# Tuning a minibinder against a Pseudonocardia TY-Chap protein

The target is a TY-Chap N-terminal domain-containing protein from Pseudonocardia, possibly just one domain of it: MDDVRRVVARALHDTRDGGTAVLGADSGARGVVQWICFGSDGYLIDVPDPARCRGGLLRRMWRRSEPDPDGLSDEQVRGLQRLGFGPGDHGYERHTRADELGHDQLVHLIVSALDVVGLDGEPVSAEVF

The starting design is an 87-residue minibinder: GRTPDEIFYLEIRIYAFYTLSEKNDRRFEERLAFVLSSGVDDPEEREAVLEQMVEAYEEKSEKFERYIEYLEELLEEVEEELEEEEQ

Here is the predicted structure of the unmutated complex.
Amino acid sequence: MDDVRRVVARALHDTRDGGTAVLGADSGARGVVQWICFGSDGYLIDVPDPARCRGGLLRRMWRRSEPDPDGLSDEQVRGLQRLGFGPGDHGYERHTRADELGHDQLVHLIVSALDVVGLDGEPVSAEVF
Amino acid sequence: GRTPDEIFYLEIRIYAFYTLSEKNDRRFEERLAFVLSSGVDDPEEREAVLEQMVEAYEEKSEKFERYIEYLEELLEEVEEELEEEEQ
């Protein structure tokens, strides 16, 4: 958990002036937590639902005949909702204002979301730009 | 060696970045509408804000496009290699 917390904290710091981050397990396990920082306008934090990427949105990803990966379970959805995420076009989203949550609160929120999507205790990495 | 898990990993990443790019587009559209409607009264300030917004948006969109294209090319490479190994 401290390693995950450090990765999240670093990614938040690196994106604070308008960057984006995608966080997932090094193992390739399912589940992604991502965000866009809009500077003074706050954050859009998003948990994409993997099953939706197989609904024909990206035909290149779906040219194989293999089954789609499982989406978010009902338990996971309820967990995200308890964290303030609501349904969006491609998964579950939470919008925060810049003055709504401090740095440590944002770290806690994102770590909690990672836990909900099954990445607790997993080594995670961030792609930032 | 390529594996099916590597394909799934890349598919999820590509999807994630596509969804971020779409949200970035939506946010820009919302901000643009706000600034143009009455969010910034001073004409000189409004022009400066618009210039900054457009430049930042174009730069970020180009980064999304380049990275997604890179991941898609990598996915194609991995899929081709895996198919060859299975034949």

The binder's first helix lies across target strands bearing Val22, Gln34, Ile36 and Phe38, and reaches target Pro48, Cys53 and His90. Its second helix meets target Thr20, Glu127 and Phe129.

Every structure, gain, loss and tie here is a computational estimate, not a measurement. Each round mutates the baseline, the best binder so far.

## Round 1

What does Arg27His do in the first helix?

Result: Computed binding goes up, and His27 is kept. Arginine packs on target Phe38 and Asp41, forming a salt bridge with the latter. Histidine retains the Phe38 contact and hydrogen-bonds to Asp41, so a compact polar ring seems sufficient here.

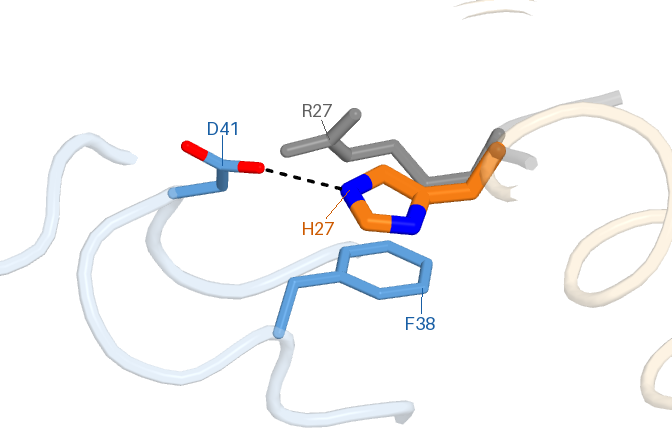
Arg27His beside target Phe38 and Asp41, with the old side chain gray, the new one orange and target residues blue. Only one of the repeated predictions is pictured each time, with dashes for its possible hydrogen bonds; only those that persist from model to model count as bonds in the text.

## Round 2

How does Tyr67Leu fare in the second helix?

Result: It underperforms in silico, so Tyr67 stays. Tyrosine rests against target Glu127 and hydrogen-bonds to it, whereas leucine contacts only target Phe129. Losing the ring and its hydroxyl probably costs this polar attachment.

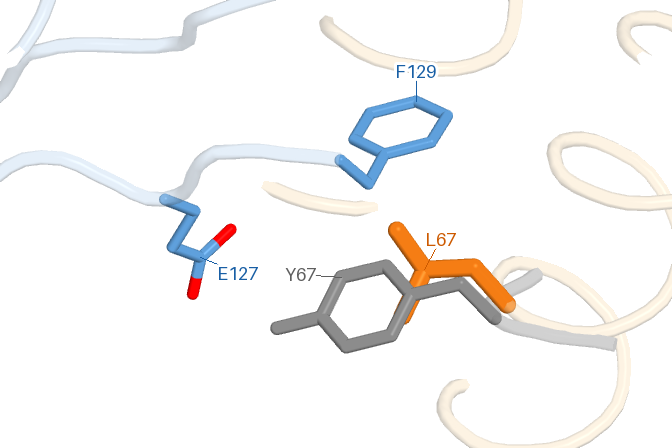
Tyr67Leu beside target Glu127 and Phe129.

## Round 3

What follows from Phe17Val in the first helix?

Result: The predicted effect is positive, and Val17 joins the baseline. Phenylalanine packs on target Val22, Glu127 and Phe129, while valine only grazes Val22, Gln34 and Phe129. Binder Arg13 trades its salt bridge with target Glu127 for packing on Val22. Binder Leu20 reaches target Trp35, and binder Lys60 hydrogen-bonds to the target's Cys37 backbone. The smaller side chain may let its neighbours settle closer.

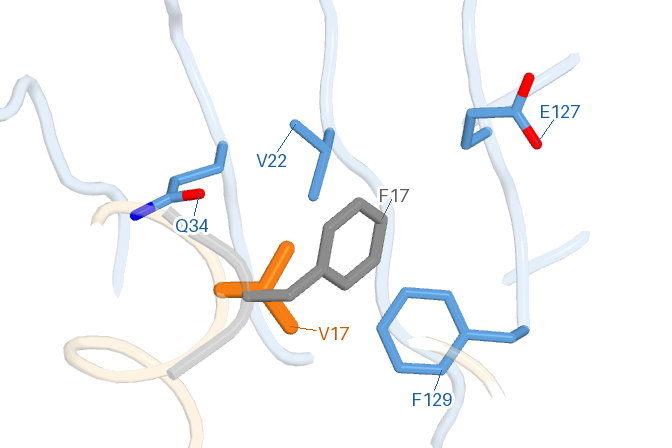
Phe17Val beside target Val22, Gln34, Glu127 and Phe129.

## Round 4

What happens with Ala56Phe in the second helix?

Result: It is inferior by the score and is dropped. Alanine has no lasting target contact; phenylalanine meets target Gly18, and the binder shifts. Binder Ile12 and Ala16 gain packing on target Pro50 and Pro48, but binder Thr19, Leu20 and Arg26 lose their links to target Gln34, Trp35 and Asp89, respectively. The ring may act as a wedge.

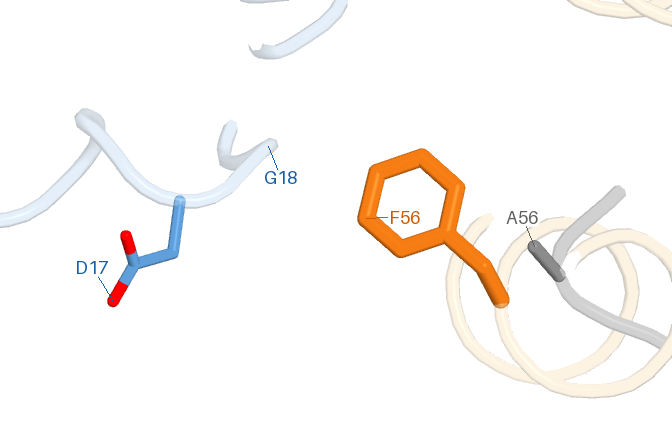
Ala56Phe near target Asp17 and Gly18.

## Round 5

How does Arg13Pro affect the design?

Result: It is expected to hurt, so Arg13 remains. Proline gives up arginine's packing on target Val22, and binder Leu20 leaves target Trp35. Lacking a backbone NH, proline may also distort the first helix.

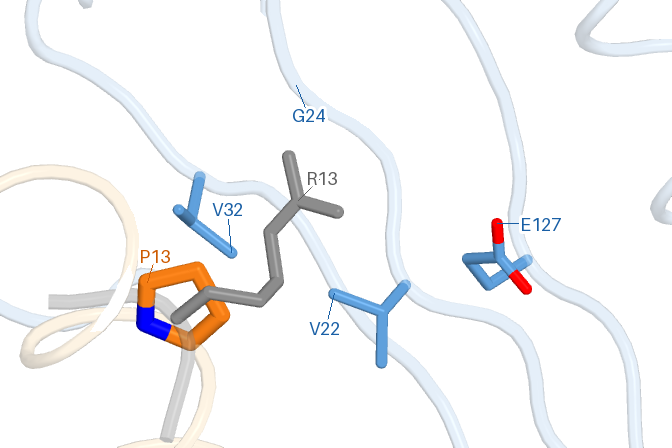
Arg13Pro near target Val22, Val32 and Glu127.

## Round 6

What comes of Glu22Pro + Tyr67Phe, one in each helix?

Result: Computed binding goes down sharply, and the baseline stands. Originally, binder Glu22 brushes target His90, and binder Tyr67 lies against target Glu127 and Phe129. The variant cannot be placed reliably. A helix-disrupting proline and a missing hydroxyl are both plausible causes.

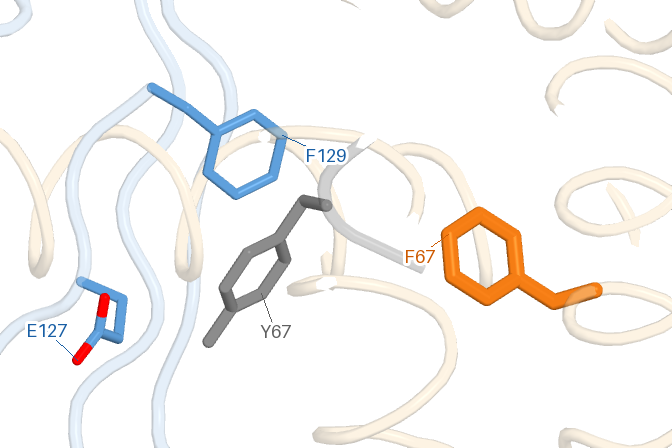
Tyr67Phe, with the variant laid onto the earlier pose, beside target Glu127 and Phe129.

## Round 7

What is the effect of Ile7Val, early in the first helix?

Result: The prediction is about level, and Ile7 stays. Neither side chain holds a steady target contact in these models, so one methyl group probably matters little. Binder Leu20 loses target Trp35 without apparent cost.

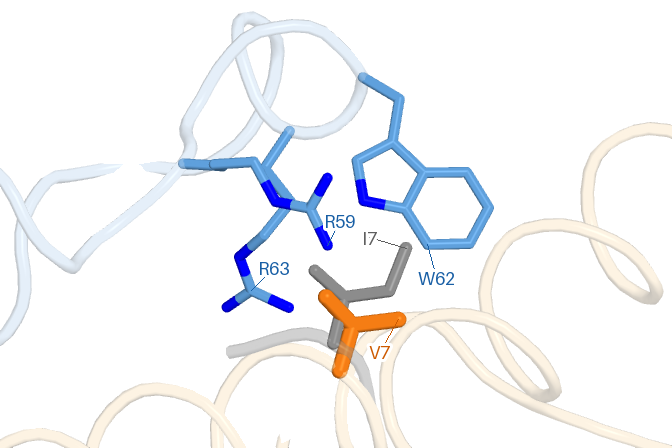
Ile7Val near target Arg59, Trp62 and Arg63.

## Round 8

How does Tyr9Phe compare?

Result: It ties in silico, leaving Tyr9 in place. Both rings pack on target loop residue Gly28, suggesting that the hydroxyl adds little. Binder Ile12 also picks up target Pro50.

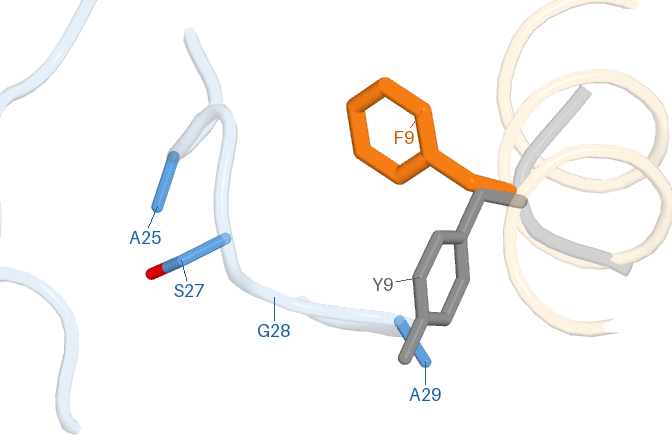
Tyr9Phe near target Ala25, Ser27, Gly28 and Ala29.

## Round 9

What does Tyr15Trp do in the first helix?

Result: It outperforms the baseline in silico and is adopted. Here tyrosine packs on target Cys53 alone, whereas tryptophan spans Pro48, Asp49, Pro50, Arg52, Cys53 and His90. The broader ring seems to fill this patch well enough to offset losing binder Thr19's hydrogen bond to target Gln34 and binder Leu20's contact with target Trp35.

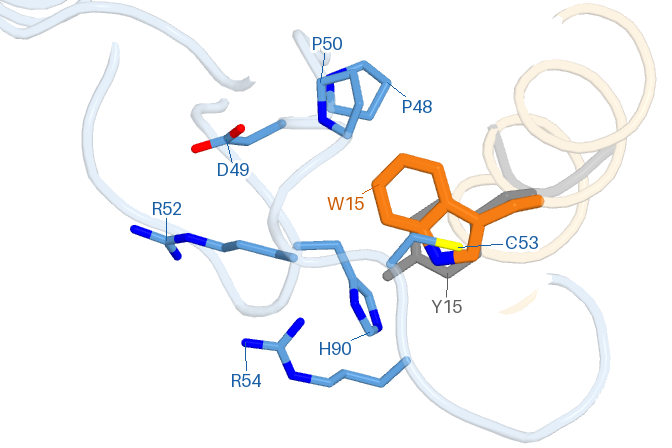
Tyr15Trp among target Pro48, Asp49, Pro50, Arg52, Cys53 and His90.

## Round 10

How does Phe8Lys + Lys63Gly fare, with one mutation in each helix?

Result: The pair is superior by the score, and both carry forward. Lys8 packs on target Pro69, as phenylalanine does. Gly63 keeps only a trace of lysine's contact with target Phe129. Meanwhile, binder Leu20 gains target Asp46, and binder Tyr67 gains target Val22. The helices may sit more snugly, but neither mutation can be credited alone.

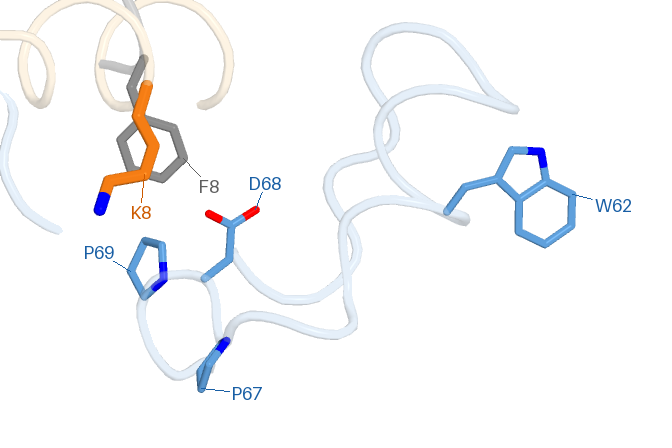
Phe8Lys near target Trp62, Asp68 and Pro69.

## Round 11

What follows from Ile12His + Ala56Phe?

Result: The predicted effect is negative, and neither is kept. Binder Ile12 packs on target Pro50 and Cys53, while the more polar histidine merely skims Pro50. Binder Phe56 again meets target Gly18, and binder Lys23 and Asn24 lose target Asp46 and Ile36. Since Ala56Phe underperforms by itself, histidine's share is uncertain.

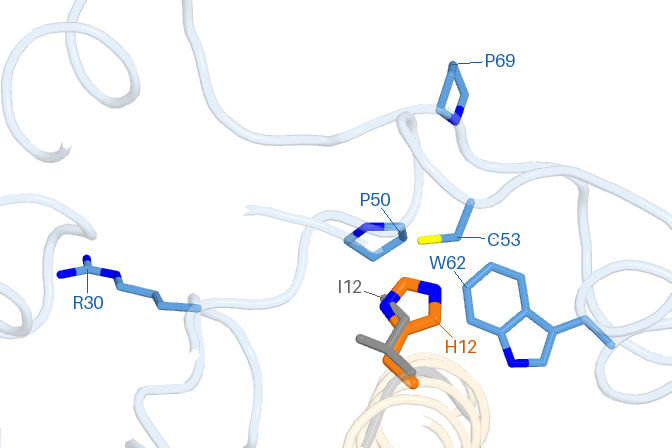
Ile12His near target Pro50 and Cys53.

## Round 12

What happens with Trp15Phe + Gly63Arg?

Result: The variant underperforms badly in silico and is discarded. Phe15 contacts target Pro50, Cys53, Leu58 and His90 but lacks tryptophan's hold on Pro48, Asp49 and Arg52. Binder Arg63 packs on target Phe129, yet binder Val17 and Tyr67 lose target Val22, and binder Leu20 loses target Asp46. Either the smaller ring or the added bulk could be responsible.

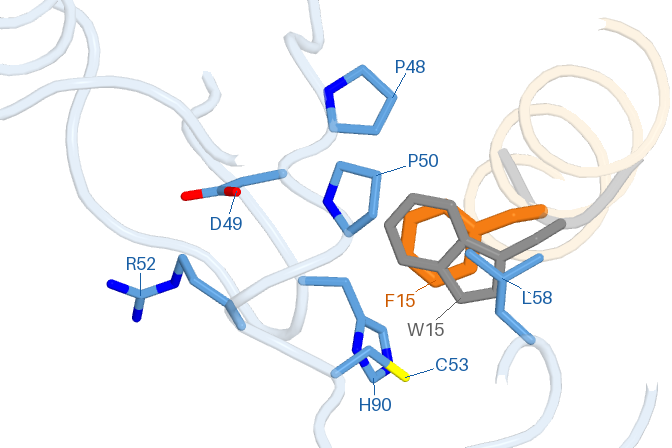
Trp15Phe among target Pro48, Asp49, Arg52, Cys53, Leu58 and His90.

## Round 13

What is the effect of Glu77Ala, late in the second helix?

Result: Computed binding hardly moves, so Glu77 stays. Neither residue engages the target, which probably makes this charge unimportant to the interface.

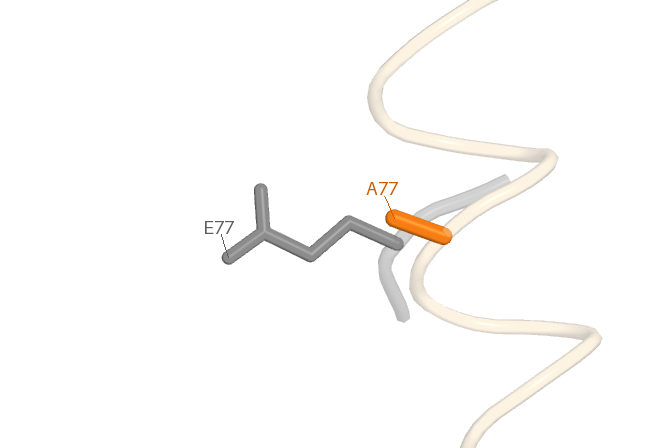
Glu77Ala, with no target residue close enough to draw.

## Round 14

How does Arg13Gln + Asn24Glu fare in the first helix?

Result: The pair is far inferior by the score and is rejected. Binder Arg13, by now resting on target Val32, gives way to a glutamine with no stable contact. Binder Asn24 packs on target Ile36, whereas glutamate only grazes Ile36 and Phe38. Binder Trp15, Val17 and Leu20 also lose target Arg52, Val22 and Asp46, respectively. Shorter reach at 13, a charge against nonpolar surface at 24, or both may be responsible.

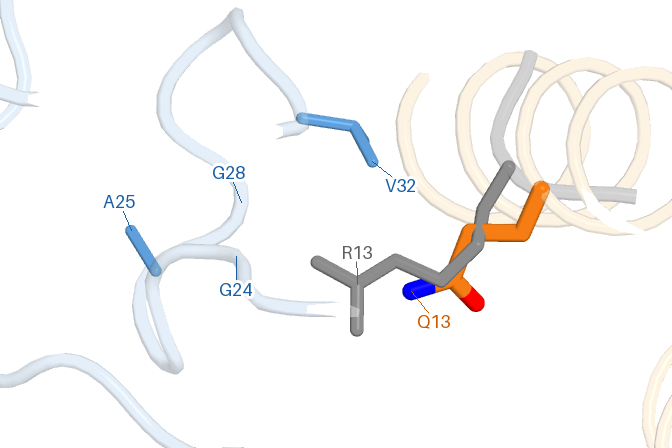
Arg13Gln near target Gly24, Ala25, Gly28 and Val32.

## Round 15

What comes of Arg13Gln + Leu20Ala?

Result: It is expected to hurt severely, so the baseline holds. No dependable binding pose emerges. The mutations remove the arginine touching target Val32 and the leucine packed on target Gln34, Ile36 and Asp46. Alanine could leave a central gap, though Arg13Gln appears in the previous round's large loss too.

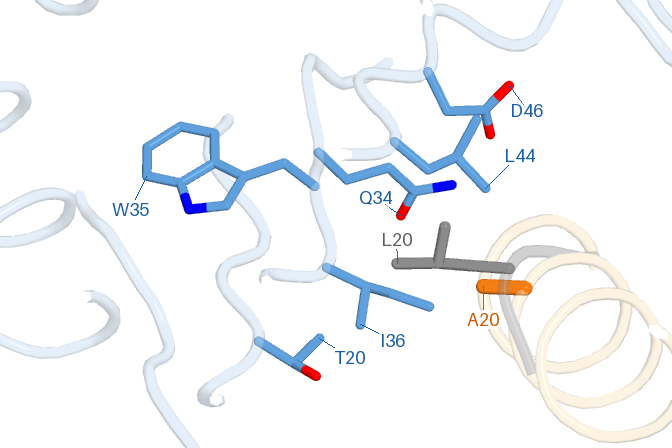
Leu20Ala, with the variant laid onto the earlier pose, near target Gln34, Ile36 and Asp46.

## Round 16

What does Phe64Met do in the second helix?

Result: Computed binding goes down, and Phe64 is retained. Methionine keeps phenylalanine's contacts with target Ile36 and Phe129 but misses Thr20. Binder Thr19 and Glu22 gain hydrogen bonds to target Gln34 and His90, while binder Val17, Leu20 and Asn24 lose packing on target Val22, Asp46 and Ile36. A flat, rigid ring may support this arrangement better than a flexible chain.

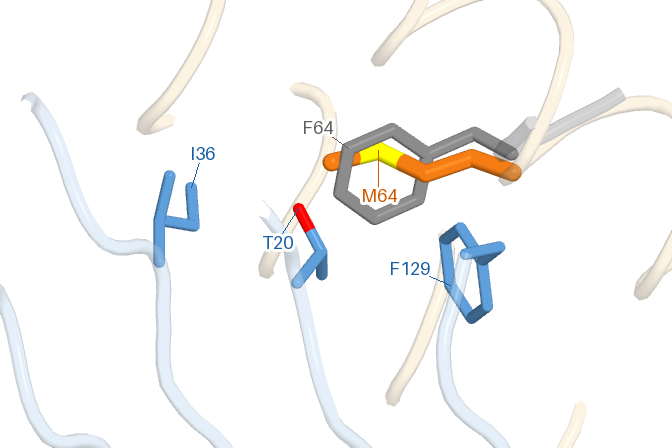
Phe64Met beside target Thr20, Ile36 and Phe129.

## Round 17

How does Gln52Arg in the second helix compare?

Result: The predicted effect is neutral, and binder Gln52 remains. Neither side chain makes steady contact, so the added charge apparently finds no target partner.

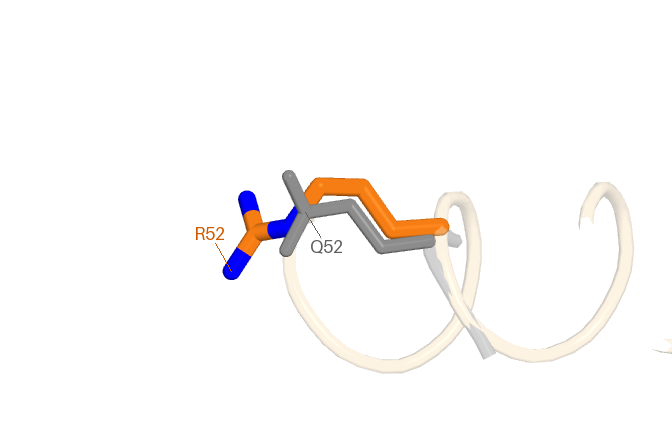
Gln52Arg, with no target residue near enough to show.

## Round 18

What follows from Glu69Ala in the same helix?

Result: It is roughly equal by the score and is not adopted. Both residues stay clear of the target, consistent with little to gain or lose at this position.

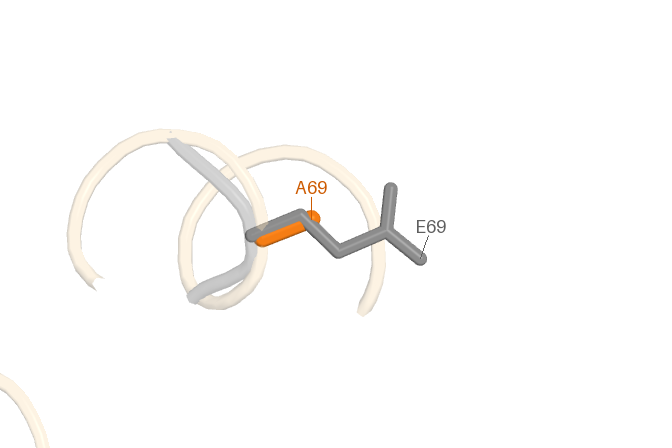
Glu69Ala, with no target residue within drawing range.

## The final design

The best design comes from round 10 and carries Phe8Lys + Tyr15Trp + Phe17Val + Arg27His + Lys63Gly. It far outperforms the start in silico, with a confidently predicted interface.

Its sequence is: GRTPDEIKYLEIRIWAVYTLSEKNDRHFEERLAFVLSSGVDDPEEREAVLEQMVEAYEEKSEGFERYIEYLEELLEEVEEELEEEEQ

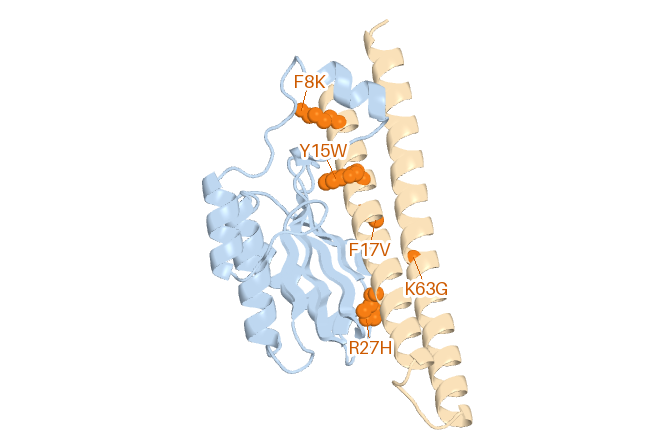
The final complex, with the target pale blue, the binder pale orange and side chains that differ from the start as orange spheres.

## What the target wants

In the first helix, the predictions favor a broad tryptophan at binder position 15, covering target Pro48, Arg52, Cys53 and His90, and a small valine at 17 against target Val22. Leu20 over target Ile36 and the long Arg13 appear worth keeping, although Leu20 changes only in a pair. Position 27 suits a histidine that can touch target Phe38 and hydrogen-bond to Asp41. Binder Glu11, Lys23, Arg26 and Arg31 form modelled salt bridges with target Arg60, Asp46/Glu93, Asp89 and Asp41, respectively, though none is tested directly.

In the second helix, the predictions favor aromatic rings at 64 and 67 around target Phe129. Gly63 is favored together with Lys8, while the substitutions tried at 7, 9, 52, 69 and 77 matter little. The models argue against proline within the first helix, a bulky ring at 56, and aliphatic replacements for Phe64 or Tyr67.